# Reshaping a minibinder against a polyketide cyclase

The starting design is a 63-residue minibinder with three helices, and its target is a polyketide cyclase from Ectothiorhodospiraceae.

Target sequence: MVLGNQPVVGEAATTIHRPVESVFRFIADEFETNYPRWSPEVIELKVLSAGALDCDWFARQTRVDHGHKTTSTFRVVDIQRPNWIVFSGVSAEFMCTYALDHIGASSENARLRFRFEFPRLELRMRPFRKLIQTSVQEGAERTVYNLKGLVEQADASAAP

Starting design: MVIYTEEERAKLGWSEEYYLERQKRSREIVEEFEKMAKKSNLSDRQIKIIYWLLSMFFSPPKR

Modelled complex:
């Protein structure tokens, strides 16, 4: 047992002035097209599974992070349309959750919550925890901010 | 370093001033990591993981 080794977590939420179903379609059903738009570090995304997005749907991403190119595989581990989708890394045990709820009496607004979790820093990485924690939290805030802008702009013709 | 094109920044509604300030802060964080890492025994894999985790650094503009 490794005492004091807590996950690194980033969490953020925002209100998107679009129906839950529209936001979910943008994030999940259109993930292959849209993911690199809210995470520009992704320079290539390849779907490895046939068929509709569901549990055990796999994709491979190639990222450039501070000049370092990496390729990694992740999969859908949970999905409930139109309310959430959860991805997990295949080799690295990170988790990303996108969750959506209705706001108010009308169905025209969604609350998006995003959570990123990296479950365990290896011993040699722990001196960098504070730096990593700050960056991961800001990344979560960036994620919901980018998604809000992209989703609301994508439907701009419907809002005059 | 995370690079956003002018087109990407326009789609996200970022001012040039905001973008440049975030770039500066991103460079400062990476420089701090690299200074500390010189005194560490990180593997290449661990270094890449940290760079990935540090790429989430850009905060949104305040509303």
């Amino acid at each position: 047992m490794v005492l004091g080794n807590q996950p690194v977590v980033g969490e953020a939420a925002t209100t998107i002035h679009r129906p839950v179903e529209s936001v979910f379609r943008f994030i999940a059903d259109e993930f292959e097209t849209n993911y690199p738009r809210w995470s520009p570090e992704v320079i290539e995304l390849k779907v490895l599974s046939a068929g509709a997005l569901d549990c055990d749907w796999f994709a491979r991403q190639t990222r450039v992070d501070h000049g370092h190119k990496t390729t990694s595989t992740f999969r859908v581990v949970d999905i409930q349309r139109p309310n959430w989708i959860v991805f997990s890394g295949v080799s690295a045990e990170f988790m990303c959750t996108y969750a959506l709820d209705h706001i108010g009496a009308s169905s025209e607004n969604a609350r998006l919550r995003f959570r990123f979790e990296f479950p365990r820093l290896e011993l040699r990485m722990r001196p960098f925890r504070k730096l990593i924690q700050t960056s991961v939290q800001e990344g979560a805030e960036r994620t919901v901010y980018n998604l809000k802008g992209l989703v609301e702009q994508a439907d701009a013709s419907a809002a005059p | 370093m995370v690079i956003y094109t002018e087109e990407e920044r326009a789609k996200l509604g970022w001012s040039e001033e905001y973008y440049l300030e975030r770039q500066k802060r991103s460079r400062e964080i990476v420089e701090e990591f690299e200074k500390m890492a010189k005194k560490s025994n990180l593997s290449d894999r661990q270094i890449k993981i940290i760079y990935w985790l540090l790429s989430m650094f850009f905060s949104p503009p305040k509303r």

The binder's third helix lies against the target's strand residues Phe116 and Phe118 and helical residues Met125, Ile132 and Val136. Its second helix covers the target's Phe128 and Leu131. All structures and binding effects here come from modelling, and none has been tested experimentally.

## Step 1: Leu42→Met/Leu54→His/Ser55→Arg/Met56→Val

Q: The binder's loop residue Leu42 touches the target's Arg124, Met125 and Phe128. In helix 3, Leu54 meets the target's Leu131 and Ile132, Ser55 hydrogen-bonds to Asp65, and Met56 meets Phe116 and Val136. Do these substitutions favour or disfavour binding?

A: They strongly disfavour predicted binding, and the starting design stays. The variant has no reliable modelled placement. Polar histidine on a greasy surface and bulky arginine replacing serine are both plausible causes.

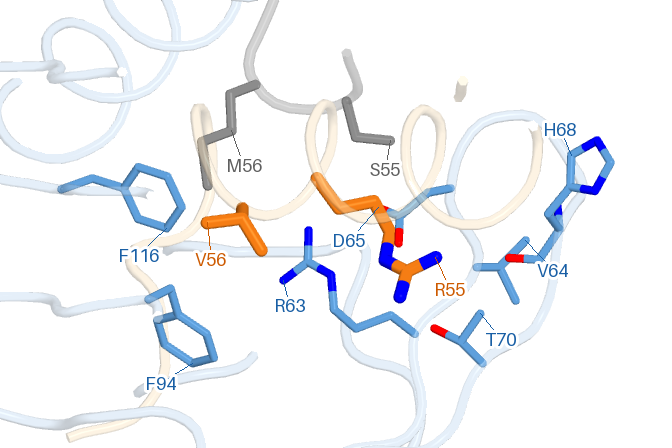
Ser55→Arg and Met56→Val overlaid on the earlier pose near the target's Asp65 and Phe116, with old side chains gray, new ones orange and target residues blue. Only one of the repeated predictions is pictured each time, with dashes for its possible hydrogen bonds; the text follows the consensus of the predictions, so the two can differ.

## Step 2: Lys11→Ala/Phe57→Gly/Lys62→Tyr/Arg63→Glu

Q: Lys11 in helix 1 grazes the target's Gln153, Phe57 in helix 3 rests on its Ser135 and Glu138, and the binder's tail residues Lys62 and Arg63 have no lasting contacts. Would the binder bind better or worse?

A: Better, by prediction, and this becomes the running best. Gly57 forms a backbone hydrogen bond with the target's Ser135, while the binder's Tyr18 gains the target's Tyr145. Removing the ring may allow a closer approach, though no substitution is isolated.

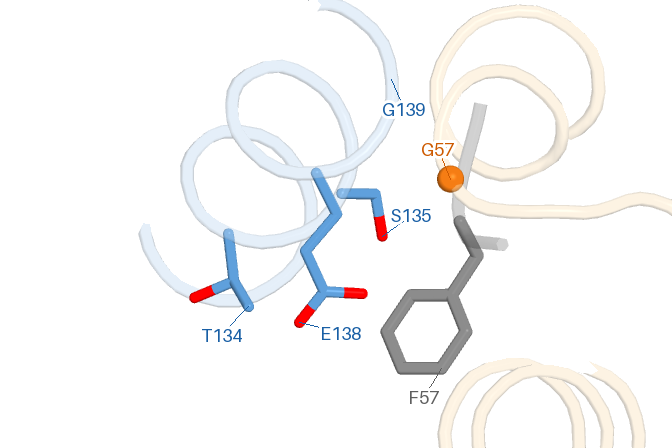
Phe57→Gly beside the target's Thr134, Ser135, Glu138 and Gly139.

## Step 3: Val2→Ala/Ala11→Arg/Phe33→His

Q: Val2 is free of the target, Ala11 brushes it around Gln153, and Phe33 in helix 2 lies against its Phe128. Does this combination undermine the running best?

A: Yes, severely, in the model. His33 still reaches the target's Phe128, but the binder's Ala37 loses it. A polar ring may suit this hydrophobic patch poorly, although Arg11 could also contribute.

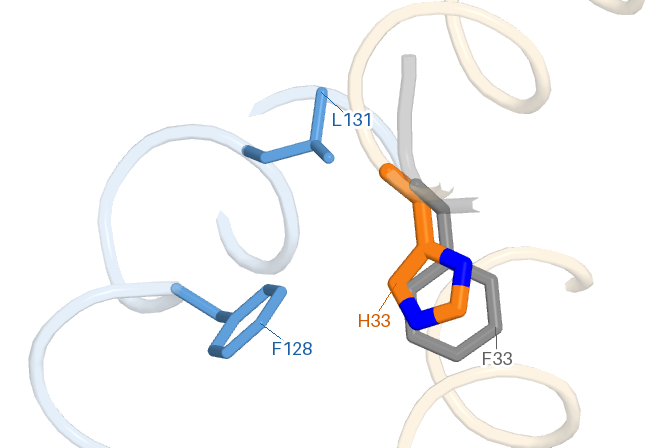
Phe33→His beside the target's Phe128 and Leu131.

## Step 4: Ile29→Val/Phe33→Met/Leu42→His

Q: Ile29 in helix 2 touches the target's Leu131, while the binder's Phe33 and Leu42 share the target's Phe128. Is this variant expected to keep, gain or lose binding?

A: It is likely to lose a great deal, and no dependable pose emerges. Together, the substitutions probably weaken the hydrophobic cover over that target helix.

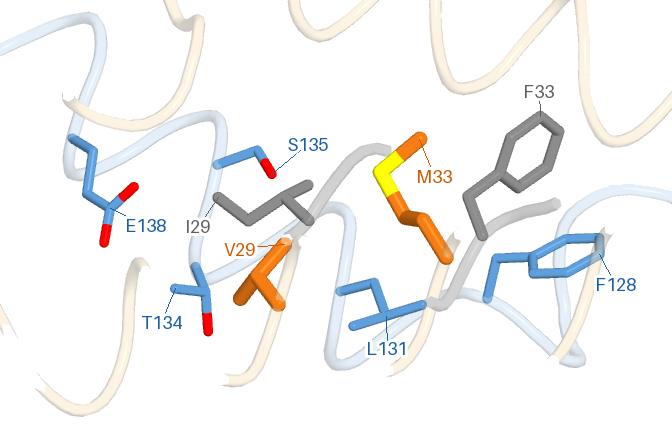
Ile29→Val and Phe33→Met near the target's Phe128 and Leu131.

## Step 5: Gly13→Leu/Leu42→His/Met56→Gly

Q: The backbone of loop residue Gly13 bonds to the target's Tyr145, Leu42 touches its Met125 and Phe128, and Met56 its Phe116 and Val136. Is this a worse binder than the running best?

A: Yes, it is predicted to bind worse. The pose shifts. Leu13 leans on the target's Tyr145, but His42 loses Met125 and Gly56 loses Phe116, suggesting a cost in hydrophobic contact.

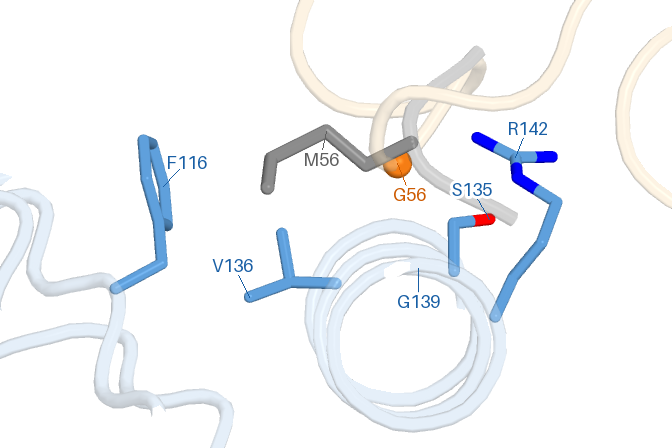
Met56→Gly near the target's Phe116, Val136 and Gly139.

## Step 6: Ile3→Leu

Q: Ile3, near the binder's N-terminus, has no persistent target contact. Does leucine here favour or disfavour binding?

A: It favours predicted binding and is carried forward. Leu3 makes no lasting contact either. Neighbouring Tyr4 now rests against the target's Glu41, but other contacts disappear, including Gly57's bond to the target's Ser135. The contacts do not clearly explain the gain.

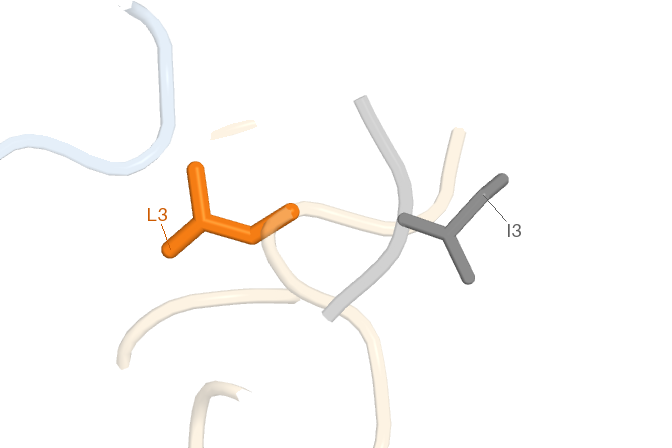
Ile3→Leu, with the old binder overlaid on the new pose and no target residue close enough to draw.

## Step 7: Pro61→Ser

Q: Pro61 in the binder's tail touches the target's Thr70. Would the binder bind better or worse with serine in its place?

A: Neither, it should be similar in the model, so the running best stays. Ser61 holds no regular contact, suggesting that the proline's contribution is small.

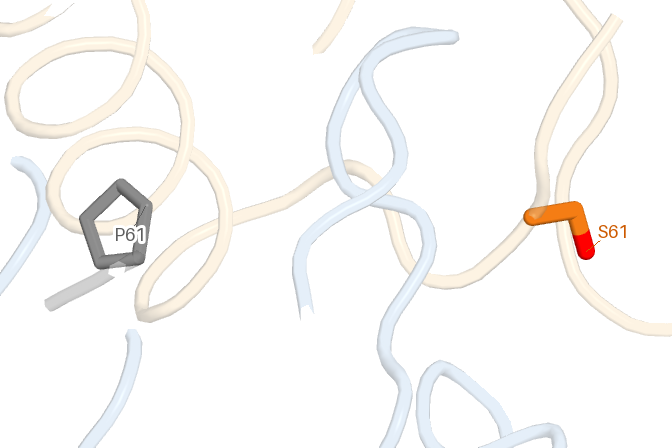
Pro61→Ser, with the old binder overlaid on the new pose and no target residue close enough to draw.

## Step 8: Leu12→Tyr/Met56→Leu/Pro60→Glu

Q: Leu12 in helix 1 meets the target's Asn146 and Leu150, Met56 its Phe114, Phe116, Val136 and Gly139, and tail residue Pro60 its Ala92 and Phe94. Do these substitutions undermine the running best?

A: No, predicted binding keeps pace, but they are not adopted. Tyr12 adds a hydrogen bond to the target's Arg37 backbone, Leu56 retains Phe116, and Glu60 only skims His66. Gains and losses may cancel.

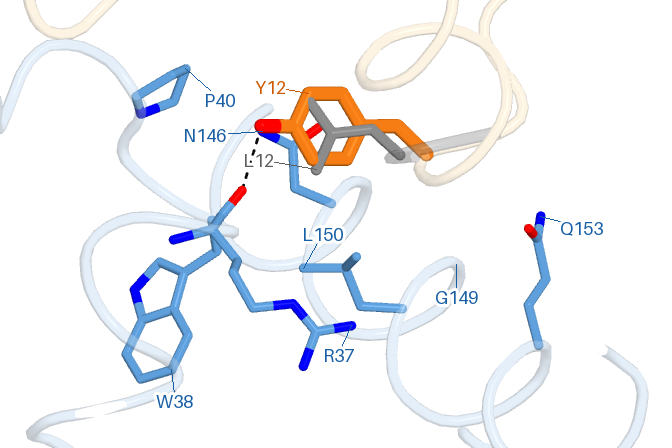
Leu12→Tyr near the target's Arg37, Asn146 and Leu150.

## Step 9: Leu53→Ile

Q: Leu53 in helix 3 nestles among the target's Phe116, Phe118, Ile132 and Val136. Is the isoleucine variant expected to keep, gain or lose binding?

A: It is likely to lose binding. Ile53 misses both aromatic rings and only grazes the other residues. Isoleucine is equally hydrophobic but branches nearer the backbone, so shape appears decisive.

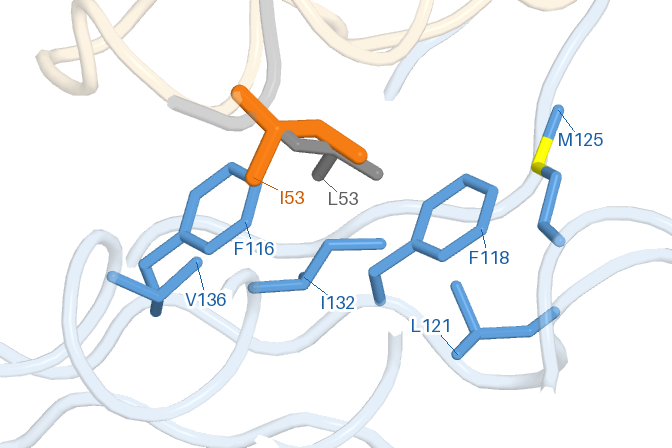
Leu53→Ile among the target's Phe116, Phe118, Ile132 and Val136.

## Step 10: Ala10→Ile/Val30→Ile/Glu63→Leu

Q: Ala10 in helix 1 brushes the target's Gln153, Val30 in helix 2 touches its His66, and terminal Glu63 skims its surface around Ser72. Is the resulting binder worse than the running best?

A: Yes, its computed binding is worse. Ile30 keeps the target's His66, but Ile10 and Leu63 find no stable partner. The pose shifts and the binder's Tyr4 loses the target's Glu41, which may account for the decline.

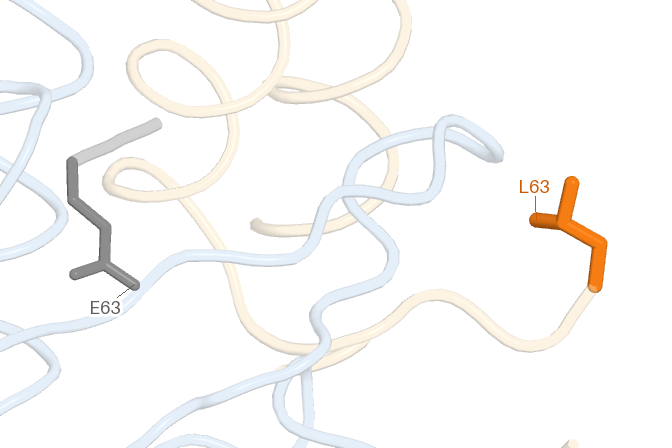
Glu63→Leu, with the old binder overlaid on the new pose and no target residue close enough to draw.

## Step 11: Tyr4→Thr/Phe33→Val/Ser55→Asn

Q: Tyr4 lies on the target's Pro40 and hydrogen-bonds to its Glu41 and Arg142. Phe33 meets the target's Phe128, and Ser55 bonds to its Asp65. Does this set favour or disfavour binding?

A: It disfavours predicted binding. In a shifted pose, Val33 keeps the target's Phe128 and Asn55 bonds to Asp65 and His66, but Thr4 loses its hold. Threonine is probably too short to replace tyrosine, though all three substitutions may matter.

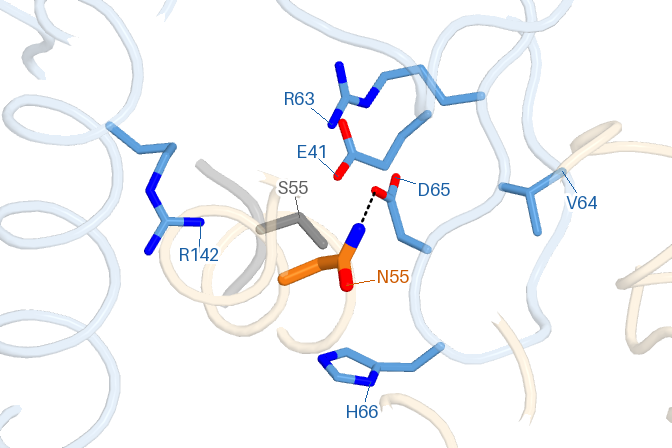
Ser55→Asn near the target's Asp65, His66 and Arg142.

## Step 12: Met56→Leu

Q: Met56 touches the target's Phe114, Phe116, Val136 and Gly139. Would the binder bind better or worse after this substitution alone?

A: Neither, the prediction is about the same, and methionine stays. Leu56 keeps the target's Phe116 and Val136, and its backbone bonds to Arg142. Either side chain seems long enough for this hydrophobic site.

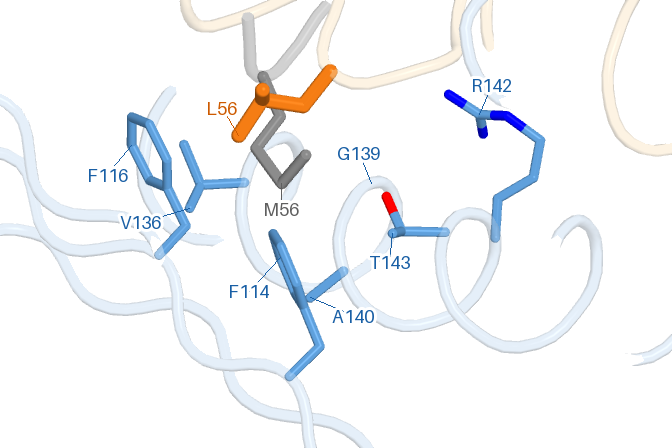
Met56→Leu near the target's Phe114, Phe116, Val136 and Arg142.

## Step 13: Arg25→His/Val30→Leu/Phe33→Leu

Q: In helix 2, Arg25 forms a salt bridge with the target's Glu138, Val30 touches its His66, and Phe33 its Phe128. Does this trio undermine the running best?

A: Yes, predicted binding falls sharply. His25 trades the salt bridge for a hydrogen bond, and Leu30 and Leu33 keep their partners. The binder's Ala37 again loses the target's Phe128, hinting that this patch prefers phenylalanine at 33.

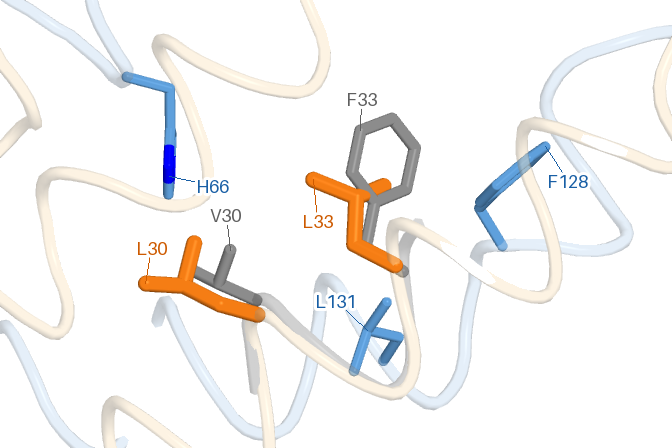
Phe33→Leu and Val30→Leu near the target's His66, Phe128 and Leu131.

## Step 14: Arg25→Lys/Trp52→Phe/Met56→Leu

Q: Arg25 pairs with the target's Glu138. In helix 3, Trp52 lies against the target's Arg63, Phe94, Phe116 and Phe118, with Met56 also on Phe116. Is this variant expected to keep, gain or lose binding?

A: It is likely to gain binding and becomes the running best. Phe52 gives up the target's Phe118 but adds Asp65, and Leu56 retains Phe116. Lys25 lets go of the target's Glu138, which the binder's Arg22 takes up. Since Leu56 alone changes little, the smaller ring, the lysine or the combination is probably responsible.

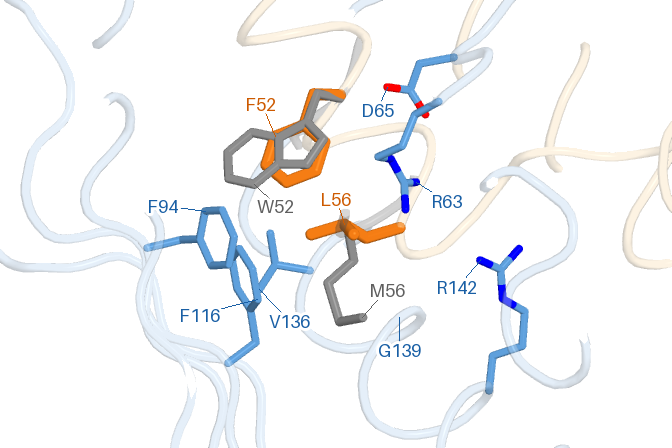
Met56→Leu and Trp52→Phe near the target's Arg63, Asp65, Phe94 and Phe116.

## Step 15: Glu16→Asp

Q: Glu16 in helix 2 has no sustained target contact. Is the binder worse with aspartate?

A: Yes, it is predicted to bind worse. Asp16 also stays clear of the target, while the binder's Ala11 loses its backbone bond to the target's Gln153. Aspartate's lower helix propensity might matter, but the contacts offer no direct explanation.

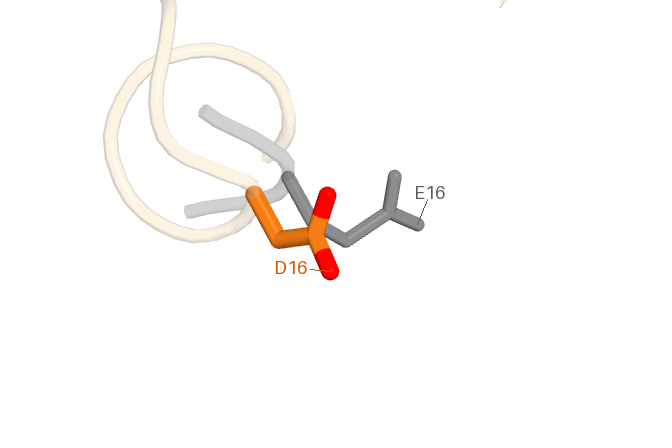
Glu16→Asp, with no target residue close enough to draw.

## Step 16: Leu12→His/Phe52→Trp/Leu56→Val

Q: Leu12 touches the target's Asn146 and Leu150, while Phe52 and Leu56 both meet its Phe116. Do these substitutions favour or disfavour binding?

A: They heavily disfavour modelled binding. Trp52 regains the target's Phe118, but His12 loses Asn146 and Val56 loses Phe116. Valine may be too short, like glycine earlier, although neither is tested alone.

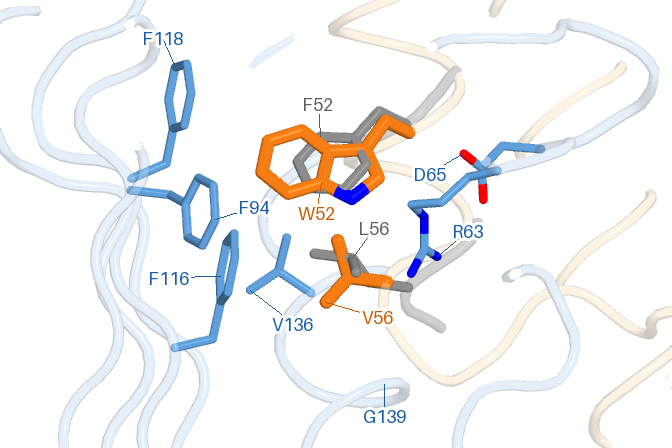
Phe52→Trp and Leu56→Val near the target's Phe94, Phe116, Phe118 and Val136.

## Step 17: Ile50→Ala

Q: Ile50 in helix 3 sits against the target's Met125, Phe128 and Ile132. Would the binder bind better or worse with alanine there?

A: Much worse, by prediction. Ala50 only just reaches the target's Met125, and the binder's Leu54 loses the target's Leu131. The methyl group probably leaves a hydrophobic gap.

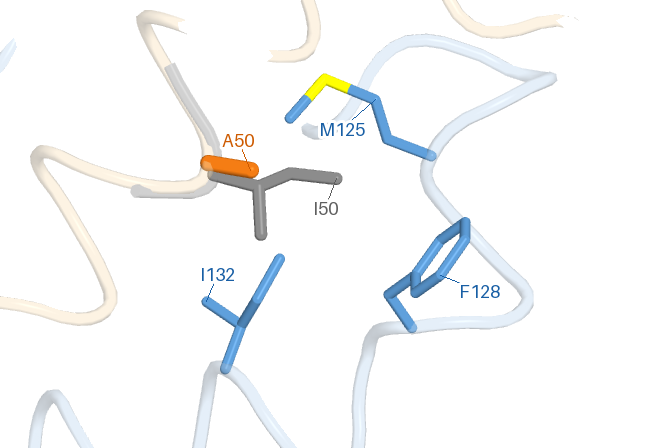
Ile50→Ala beside the target's Met125, Phe128 and Ile132.

## What this target wants from a binder

The overall best comes from step 14, with a confidently modelled interface and far better predicted binding than the start. It carries Ile3→Leu/Lys11→Ala/Arg25→Lys/Trp52→Phe/Met56→Leu/Phe57→Gly/Lys62→Tyr/Arg63→Glu.

Final design: MVLYTEEERAALGWSEEYYLERQKKSREIVEEFEKMAKKSNLSDRQIKIIYFLLSLGFSPPYE

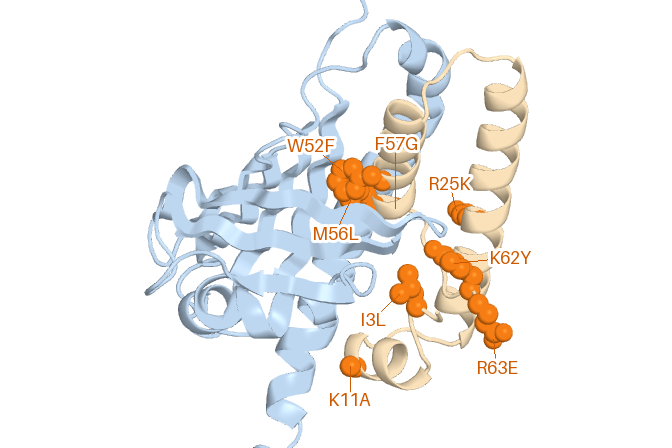
The final complex, with the target pale blue, the binder pale orange and side chains that differ from the start as orange spheres.

The predictions favour a closely fitted hydrophobic third helix. Single substitutions support Ile50 against the target's Met125, Phe128 and Ile132, Leu53 against its Phe116 and Phe118, and either leucine or methionine at binder position 56. Combined substitutions suggest phenylalanine at 52, glycine at 57, and keeping Phe33 and Leu42 around the target's Phe128.

Polar contacts complete the favoured interface: the binder's Tyr4 bonds to the target's Glu41 and Arg142, Ser55 to Asp65, and Arg22 and Arg45 to Glu138 and Glu122, respectively.

The predictions argue against shrinking binder position 50, isoleucine at 53 and aspartate at 16. Less certainly, they discourage short side chains at 4 and 56 and polar ones at 33 and 42.